The target was an Lrp/AsnC family transcriptional regulator from the TACK group of archaea. Its site combined two helical stretches with neighbouring strands and loops, a surface rich in charged side chains and serines.

Target sequence: MLEAFIAVSVRPSSTTDLKRSFSANEKIKEVFYVTGEFDFLMKVEAANTFELAKIIEGLRSQEGVENTVTFIVLEKLK

Starting antibody Fv: VH: EVQLVQSGAEVKKPGESLKISCKGSGYTFTNSGIGWVRQMPGKGLEWMGIIYLTDSVTRYSPSFQGQVTISADKSITTAYLQWSSLKASDTAMYYCARGLGGSPDQGSYWGQGTLVTVSS VL: DIVMTQTPLSSPVTLGQPASISCRSSQSLVYKLGNNYLSWLQQRPGQPPRLLIYKNKPADSGVPDRFSGSGAGTDFTLKISRVEAEDVGVYYCMQGLQLPLTFGGGTKVEIK

Predicted starting complex, target first:
């Protein structure tokens, strides 16, 4: 079981609709609208790297998503 | 390859209904949005609205709210634009588009257009 | 709604010479990190529009080097360094900052 965080940047005209769709996406365990370089930070879980890649491709194909950066968790410290 | 294929040209009379289609292929249709753009003869481009296929929610330009209906059938990867009662002023070219505002990773693709002519 | 104003309306150009198209928005198109959410579309005669420039950069590798976008805030320019016959058409700016998405009125580029 892989845990990963995905930072997502979006086109501003799509923010409201992406908040709605990300909140309803069952593959996303937690999602936050954040300050800084990215617009959303989300936590996902996947059985393997293949499944993680499918989640990432699903996100990148959504209207208004511009970029994603994935952080695979190596160790949970707390 | 990504393609958006629209239904053929229509010649209609005022008061008639019409539903035109936009079929997507070569990508995961259900994750994207489909926007509609009007181009009146000899005029510029006007954004009409969008349907987000993840949840079938629509957004309309205020100029088109209540004038048209945008919908989709995910099972056949097709979006629709429809009028309940056409006017002569609806004569225009209608385009569907994916990634209309820009998308460096997923691209921006347009249908070939559907010419709608409404005349007595 | 963000109003987009293009000038000139028509740009007749001698083949091989530069063309310059201006677009002004009624409010700033800047968002996080200095990104300007302005796009340029090209519509050749009888064809659908094509995304040409996105955030002042070519939309894809198929966009010829002679096209460049510049500007920030409310004032933007599309330049064609050496106009070719295939560049004839209408060019539109479009803002992606907020809904409704809005377009400039278009600039027709033609060979004189």
């Amino acid at each position: 079981m892989l845990e990963a965080f995905i930072a997502v940047s979006v086109r501003p005209s799509s923010t409201t609709d992406l908040k709605r769709s990300f909140s309803a996406n069952e593959k996303i365990k937690e999602v936050f609208y954040v300050t800084g370089e990215f617009d959303f930070l989300m936590k996902v879980e996947a059985a393997n790297t293949f499944e993680l890649a499918k989640i990432i491709e699903g996100l990148r194909s959504q209207e208004g998503v511009e970029n994603t950066v994935t952080f695979i968790v190596l160790e949970k410290l707390k | 390859e990504v393609q958006l294929v629209q239904s053929g040209a229509e010649v209609k009379k005022p008061g008639e209904s019409l539903k035109i289609s936009c079929k997507g292929s070569g990508y995961t249709f259900t994750n994207s949005g489909i926007g509609w753009v009007r181009q009146m003869p000899g005029k510029g481009l006007e954004w009409m609205g969008i349907i987000y296929l993840t949840d079938s929610v629509t957004r309309y330009s205020p100029s088109f709210q209540g004038q048209v209906t945008i919908s989709a059938d995910k099972s056949i990867t097709t979006a629709y634009l429809q009028w309940s009662s056409l006017k002569a002023s609806d004569t225009a070219m209608y385009y569907c588009a994916r990634g209309l505002g820009g998308s460096p990773d997923q691209g921006s693709y347009w249908g070939q257009g559907t010419l709608v002519t409404v005349s007595s | 709604d963000i109003v987009m104003t293009q000038t000139p309306l028509s740009s007749p150009v001698t083949l091989g010479q530069p063309a310059s198209i201006s677009c002004r928005s009624s409010q700033s198109l800047v968002y996080k990190l200095g990104n300007n959410y302005l796009s340029w579309l090209q519509q050749r005669p009888g064809q659908p529009p094509r995304l040409l420039i996105y955030k002042n950069k070519p939309a894809d590798s198929g966009v010829p080097d002679r096209f460049s976008g510049s500007g920030a805030g409310t004032d933007f320019t599309l330049k064609i360094s050496r106009v070719e016959a295939e560049d004839v058409g209408v060019y539109y700016c479009m803002q992606g900052l907020q809904l409704p998405l809005t377009f400039g009125g278009g600039t027709k580029v033609e060979i004189k």

Residues are numbered sequentially along each chain; the binder's are marked heavy-chain or light-chain, and all others are the target's. The interfaces were predicted and the changes in binding computed from them, not measured. Each candidate was made from, and compared with, the best design so far, called the baseline.

The first candidate carried heavy-chain Gly33Asp + light-chain Lys55Tyr. The glycine had grazed Glu63, and the lysine had formed a salt bridge with Glu66. The binder ended up with worse predicted binding. It could not be placed reliably, but adding an acid and removing a base beside two glutamates was plausibly unfavourable.

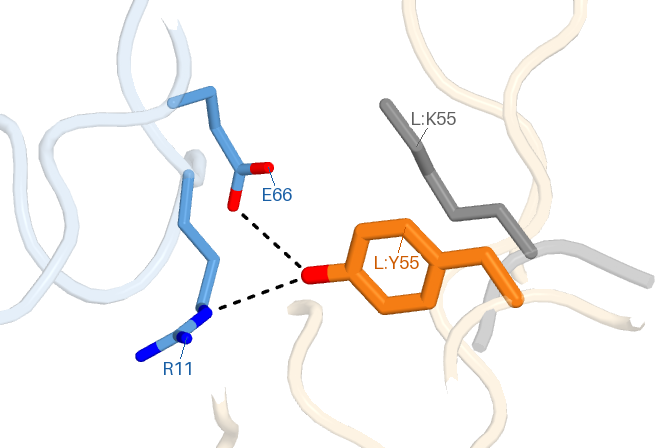
Light-chain Lys55Tyr is shown near Arg11 and Glu66, with the old side chain gray, the new one orange and target residues blue. In every panel, a dashed line is a polar contact in that particular model; the discussion ignores those that don't recur across predictions.

Heavy-chain Gly99Ser + light-chain Leu99Tyr replaced a glycine whose backbone hydrogen-bonded to Glu63 and a leucine resting against Ser13. For predicted binding, the pair was beneficial, and it entered the baseline. The serine only brushed Glu63, the tyrosine stayed against Ser13, and heavy-chain Pro104 met Glu66, while some other contacts lapsed. Neither substitution could be credited alone.

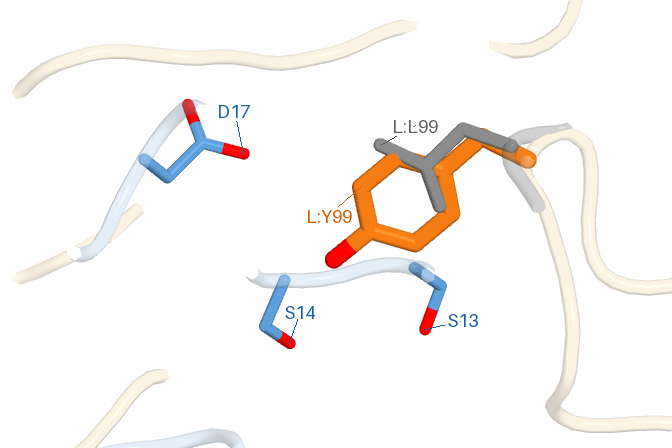
Light-chain Leu99Tyr is shown with Ser13, Ser14 and Asp17.

Light-chain Tyr54Arg + Tyr99Phe altered a framework tyrosine that packed against and hydrogen-bonded to Glu66, along with the ring on Ser13. The prediction was for a poorer binder. Arginine made a salt bridge with Glu66 and phenylalanine kept the Ser13 contact, but light-chain Leu33 left Glu37. A charge pair perhaps could not replace the framework ring's fit.

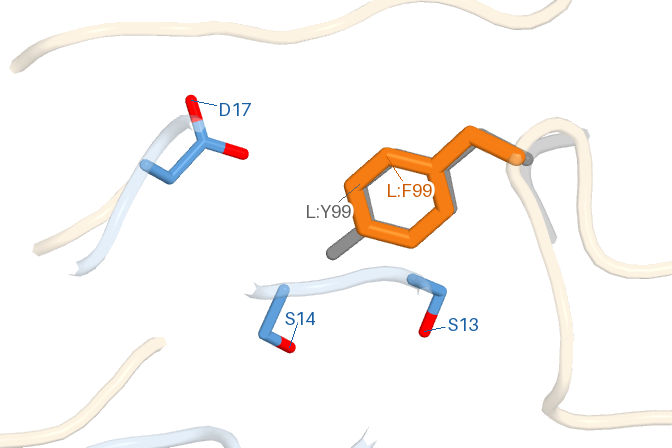
Light-chain Tyr99Phe appears beside Ser13, Ser14 and Asp17.

Heavy-chain Ser32Thr + light-chain Tyr54Val changed a serine at the fringe of Ser61 and Glu63, and the same partner of Glu66. Following these substitutions, the binder was expected to bind more weakly. Threonine settled against Ser61, but heavy-chain Asn31 lost its hydrogen bond there, and valine made no lasting contact. Either loss could have contributed.

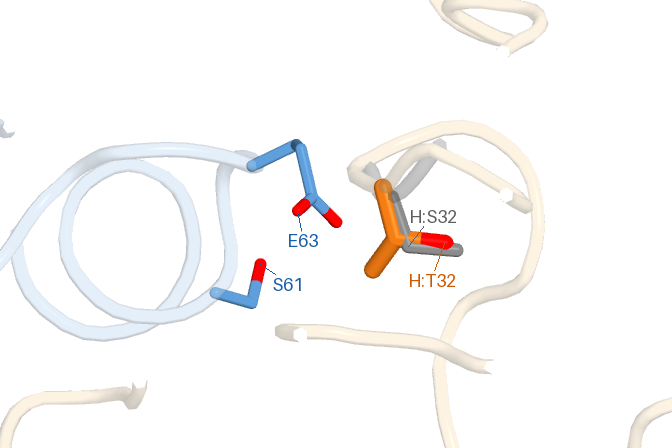
Heavy-chain Ser32Thr is shown with Ser61 and Glu63.

In light-chain Gly96Asp + Tyr99Thr, both old residues had engaged Ser13, by a backbone hydrogen bond and by packing respectively. The modelled hold on the target was essentially unchanged, and the baseline stood. Aspartate added a salt bridge to Arg11 and a hydrogen bond to Ser13, while threonine scarcely reached Ser13, so gains and losses may have cancelled.

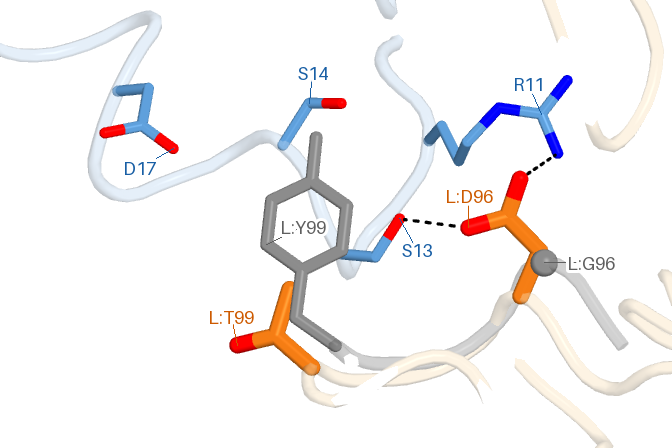
Light-chain Gly96Asp + Tyr99Thr is shown with Arg11, Ser13, Ser14 and Asp17.

Heavy-chain Thr54Ser + light-chain Tyr99Phe trimmed a threonine lightly touching Ser21 and Gln62, and the tyrosine on Ser13. The candidate was predicted to bind about as well as before and was not kept. Serine skimmed Ser21 and phenylalanine still lay against Ser13, suggesting that this tyrosine's hydroxyl was dispensable.

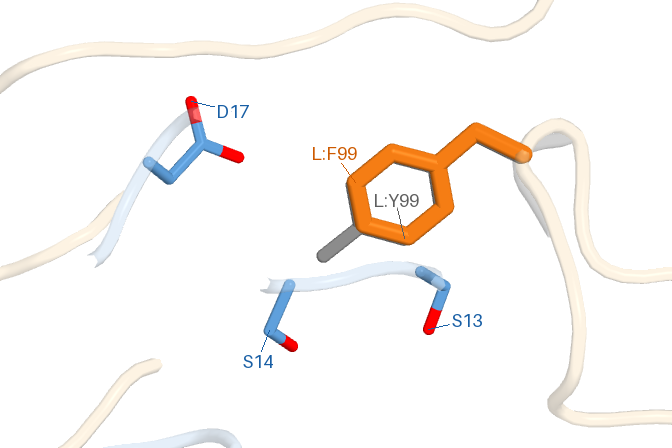
Light-chain Tyr99Phe is drawn with Ser13, Ser14 and Asp17.

Heavy-chain Asp105Asn neutralised a CDR-H3 residue that had formed a salt bridge with Arg60. The substitution was computed to benefit binding and joined the baseline. Asparagine packed against and hydrogen-bonded to Arg60, and also bonded to the backbones of Arg60, Val65 and Glu66. An amide can donate hydrogen bonds to backbone carbonyls, as a carboxylate cannot, which probably outweighed the lost charge pair.

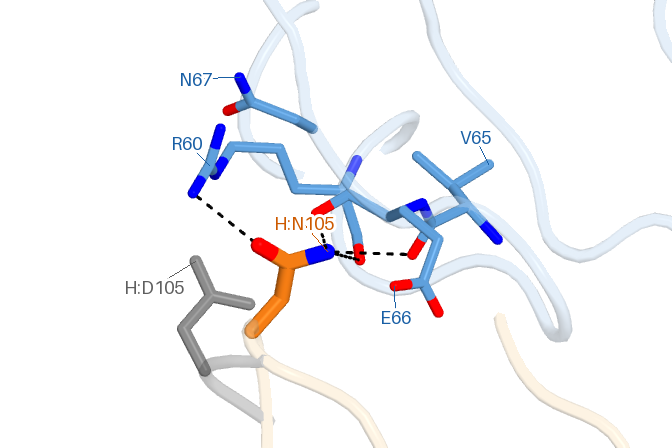
Heavy-chain Asp105Asn is shown with Arg60, Val65, Glu66 and Asn67.

Heavy-chain Tyr52His + light-chain Gly96His replaced a tyrosine that lay against Asp17 and Glu63, hydrogen-bonding to the former, and the glycine bonded to Ser13. The computation pointed to a worse binder. Both histidines preserved those contacts, and the light-chain one also met Arg11, so the contacts left the decline unexplained.

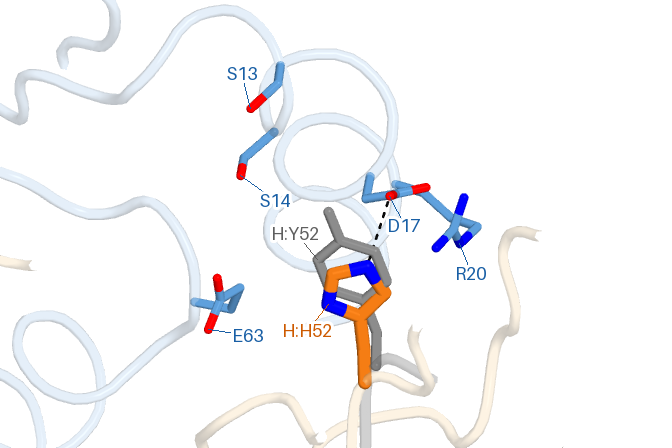
Heavy-chain Tyr52His appears among Ser13, Ser14, Asp17, Arg20 and Glu63.

Light-chain Lys32Tyr removed a CDR-L1 lysine that paired with Asp39 and hydrogen-bonded to the backbones of Gly36 and Phe38. Following this substitution, predicted binding was far weaker. Tyrosine packed against Gly36 and Glu37 and bonded to their backbones, but the salt bridge was gone. This acidic stretch apparently needed a positive charge.

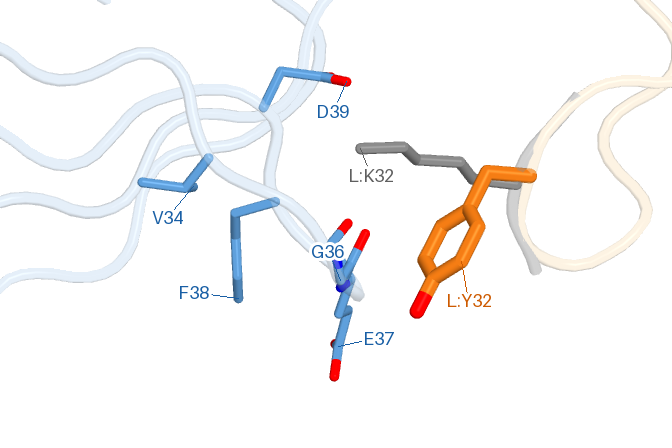
Light-chain Lys32Tyr is shown with Val34, Gly36, Glu37, Phe38 and Asp39.

Heavy-chain Ser32Tyr enlarged the serine bordering Ser61 and Glu63. With it, the modelled hold loosened. The ring lay against Ser61, and although new hydrogen bonds appeared elsewhere, heavy-chain Asn31 lost one to Ser61 and heavy-chain Asn105 one to the Arg60 backbone. As with threonine, extra bulk seemed to disturb well-placed neighbours.

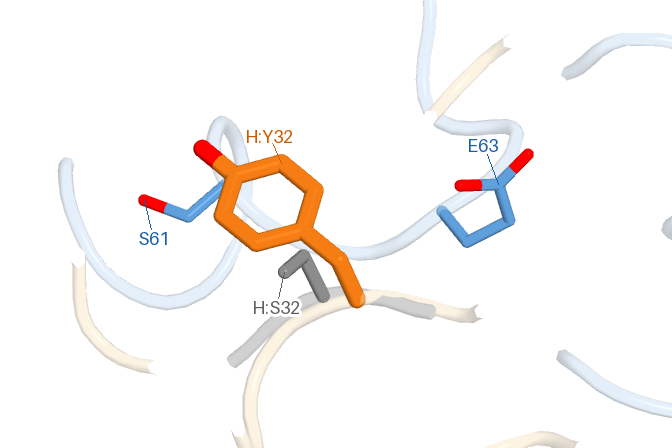
Heavy-chain Ser32Tyr appears beside Ser61 and Glu63.

Light-chain Tyr54Phe + Tyr99Trp exchanged the rings contacting Glu66 and Ser13 respectively. This candidate ended up binding worse in the prediction. Each new ring only grazed its partner, and heavy-chain Asn105 lost its bonds to the Arg60 and Val65 backbones. The missing hydroxyl beside Glu66 was a plausible cause, as was the size of tryptophan.

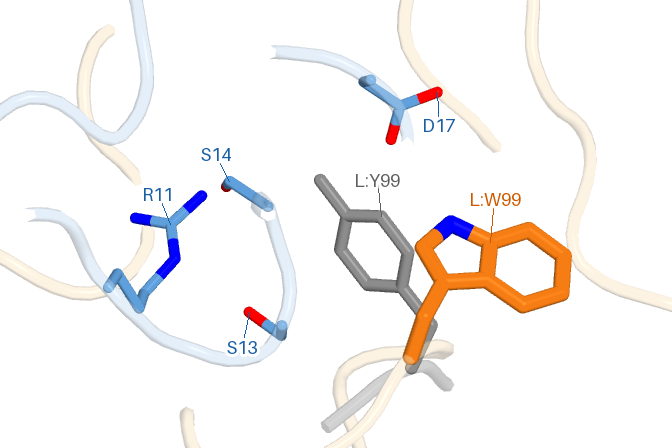
Light-chain Tyr99Trp is shown with Arg11, Ser13, Ser14 and Asp17.

Heavy-chain Asn105Gly deleted the side chain engaging Arg60, Val65 and Glu66. For computed binding, this was severely detrimental. Glycine kept no stable contact, which supported the inference that the earlier gain came from the amide itself, beyond the removal of a negative charge.

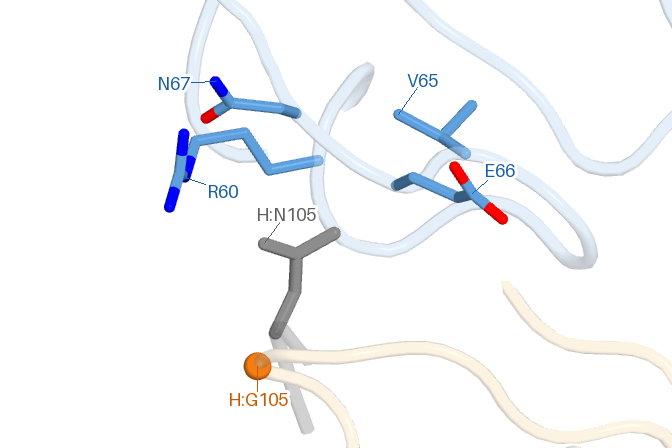
Heavy-chain Asn105Gly is drawn with Arg60, Val65, Glu66 and Asn67.

Heavy-chain Tyr52Asn put a small amide in place of the ring against Asp17 and Glu63. The result was, by prediction, a weaker binder. A hydrogen bond to Asp17 survived, but the packing did not. Taken with the histidine candidate, this suggested that the full size and shape of tyrosine mattered.

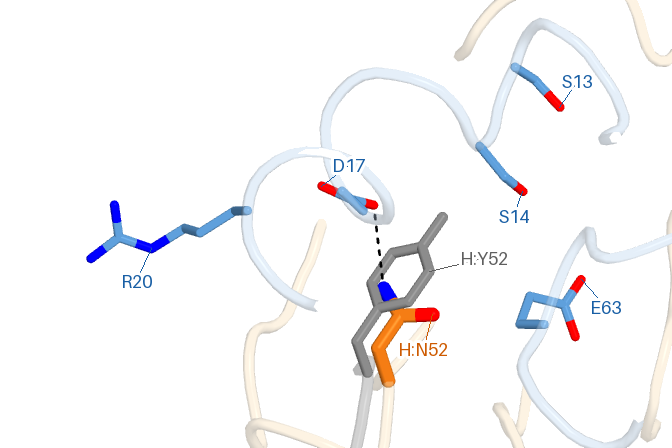
Heavy-chain Tyr52Asn is shown with Ser13, Ser14, Asp17, Arg20 and Glu63.

Heavy-chain Thr54Ile + light-chain Leu101Tyr changed a threonine now resting on Gln62 and a leucine that scarcely reached Ser13. Following these substitutions, the binder was predicted to bind more strongly, and both passed into the baseline. Isoleucine kept the Gln62 contact, tyrosine packed against and hydrogen-bonded to Ser13, and heavy-chain Gly102 regained a backbone bond to Arg11. The tyrosine's longer reach offered an explanation, though its share was not isolated.

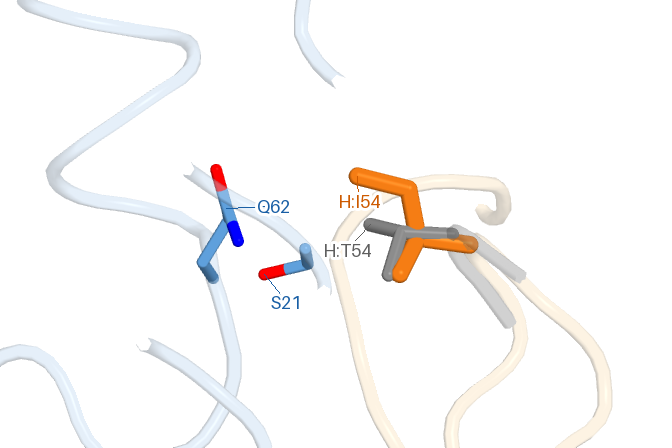
Heavy-chain Thr54Ile appears beside Ser21 and Gln62.

Heavy-chain Asn31Ser + light-chain Tyr37Gly shortened an asparagine bonded to Ser61 and, backbone to backbone, Glu63, and removed a ring touching Arg11, Pro12 and Glu66. With both, the expected hold slackened. Serine retained only packing against Ser61, and glycine had no persistent contact. Lost hydrogen bonds and lost aromatic surface were both likely costs.

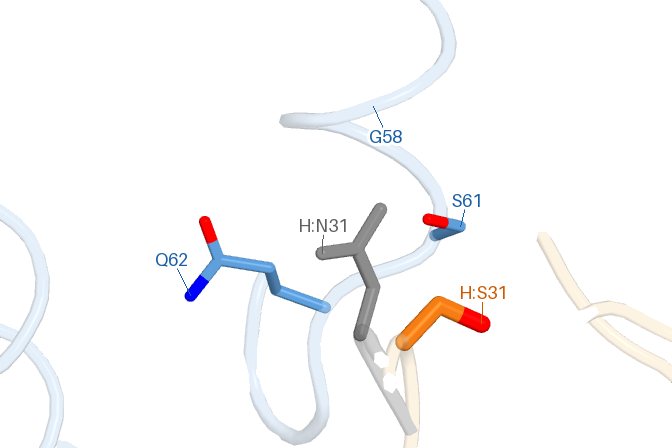
Heavy-chain Asn31Ser is shown with Gly58, Ser61 and Gln62.

Heavy-chain Arg59Ala truncated an arginine that packed and paired with Asp17 while lying near the like-charged Arg20. The binder ended up far worse in modelled binding. Alanine fell short of the target, and heavy-chain Tyr52 lost its hydrogen bonds to Ser14 and Asp17. The salt bridge, with its apparent support of that tyrosine, seemed to outweigh any repulsion.

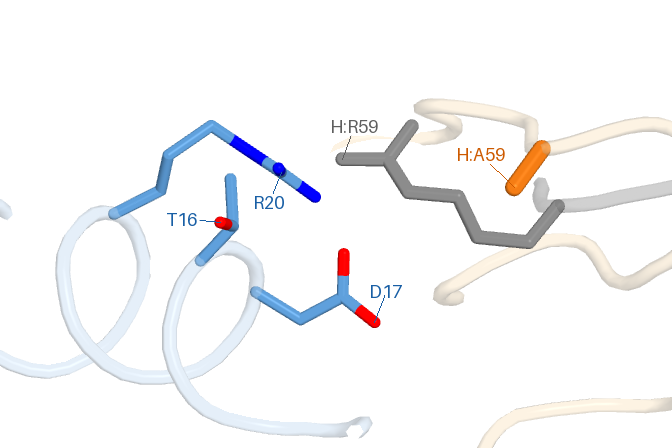
Heavy-chain Arg59Ala is drawn with Thr16, Asp17 and Arg20.

Heavy-chain Asn31Thr + Val57Leu altered the asparagine at Ser61 and Glu63 and a valine lying against Arg20. The pair was detrimental to predicted binding. Threonine reproduced the asparagine's contacts, and leucine touched Asp17 as well as Arg20, so no lost interaction accounted for the result.

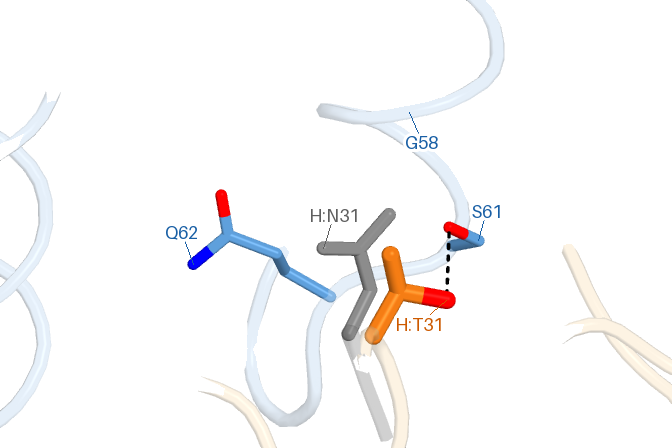
Heavy-chain Asn31Thr appears beside Gly58, Ser61 and Gln62.

Heavy-chain Asp55Tyr + light-chain Leu97Pro replaced the salt-bridge partner of Arg20 and a leucine that rested on Pro12 and shared a backbone hydrogen bond with Ser13. The prediction was for a much poorer binder. Tyrosine instead contacted Ser21, Ala24 and Asn25, and heavy-chain Val57 also left Arg20; proline kept the backbone bond but lost Pro12. Releasing Arg20 was probably costly, though the proline may have shared the blame.

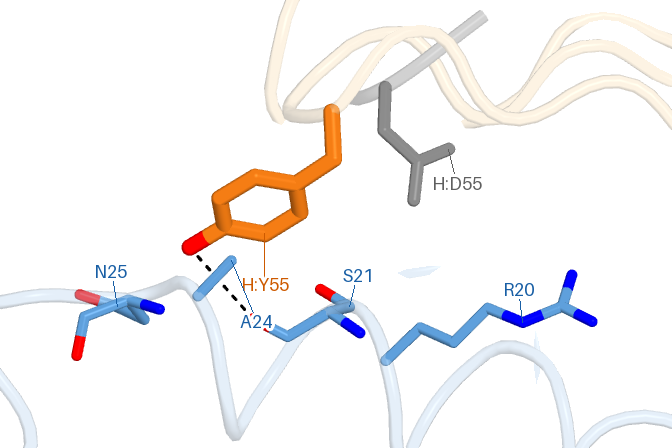
Heavy-chain Asp55Tyr is shown with Arg20, Ser21, Ala24 and Asn25.

The best design carried heavy-chain Thr54Ile + Gly99Ser + Asp105Asn and light-chain Leu99Tyr + Leu101Tyr. It was predicted to bind far better than the starting antibody, with a confidently modelled interface.

Final sequence: VH: EVQLVQSGAEVKKPGESLKISCKGSGYTFTNSGIGWVRQMPGKGLEWMGIIYLIDSVTRYSPSFQGQVTISADKSITTAYLQWSSLKASDTAMYYCARSLGGSPNQGSYWGQGTLVTVSS VL: DIVMTQTPLSSPVTLGQPASISCRSSQSLVYKLGNNYLSWLQQRPGQPPRLLIYKNKPADSGVPDRFSGSGAGTDFTLKISRVEAEDVGVYYCMQGLQYPYTFGGGTKVEIK

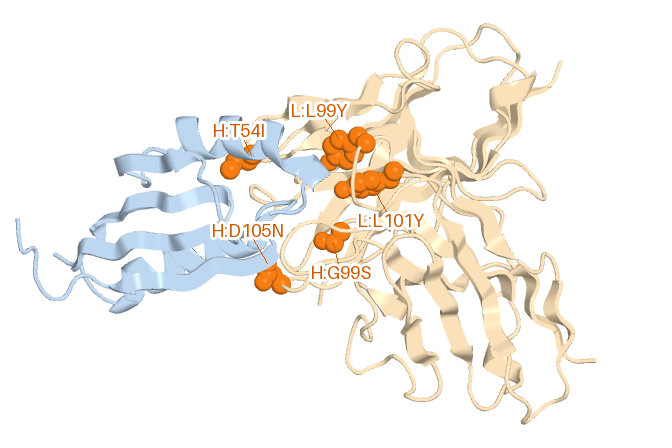
The final complex is shown with the target pale blue, the binder pale orange and the side chains that differ from the start as orange spheres.

The predictions favoured a binder that matched the target's charges and hydrogen-bonded to its exposed backbone. Single substitutions gave the clearest evidence: an amide at heavy-chain 105 for Arg60, Val65 and Glu66, lysine at light-chain 32 for Asp39 and the adjoining loop, and arginine at heavy-chain 59 with tyrosine at heavy-chain 52 around Asp17. Paired substitutions less directly supported an acid at heavy-chain 55 facing Arg20, asparagine at heavy-chain 31 on Ser61, tyrosines at light-chain 37 and 54 near Glu66, and, around Ser13, tyrosine at light-chain 101 with tyrosine or phenylalanine at light-chain 99. The predictions disfavoured enlarging heavy-chain Ser32, stripping away the anchoring side chains, and trading salt-bridging residues for aromatic rings, even where the rings found new contacts.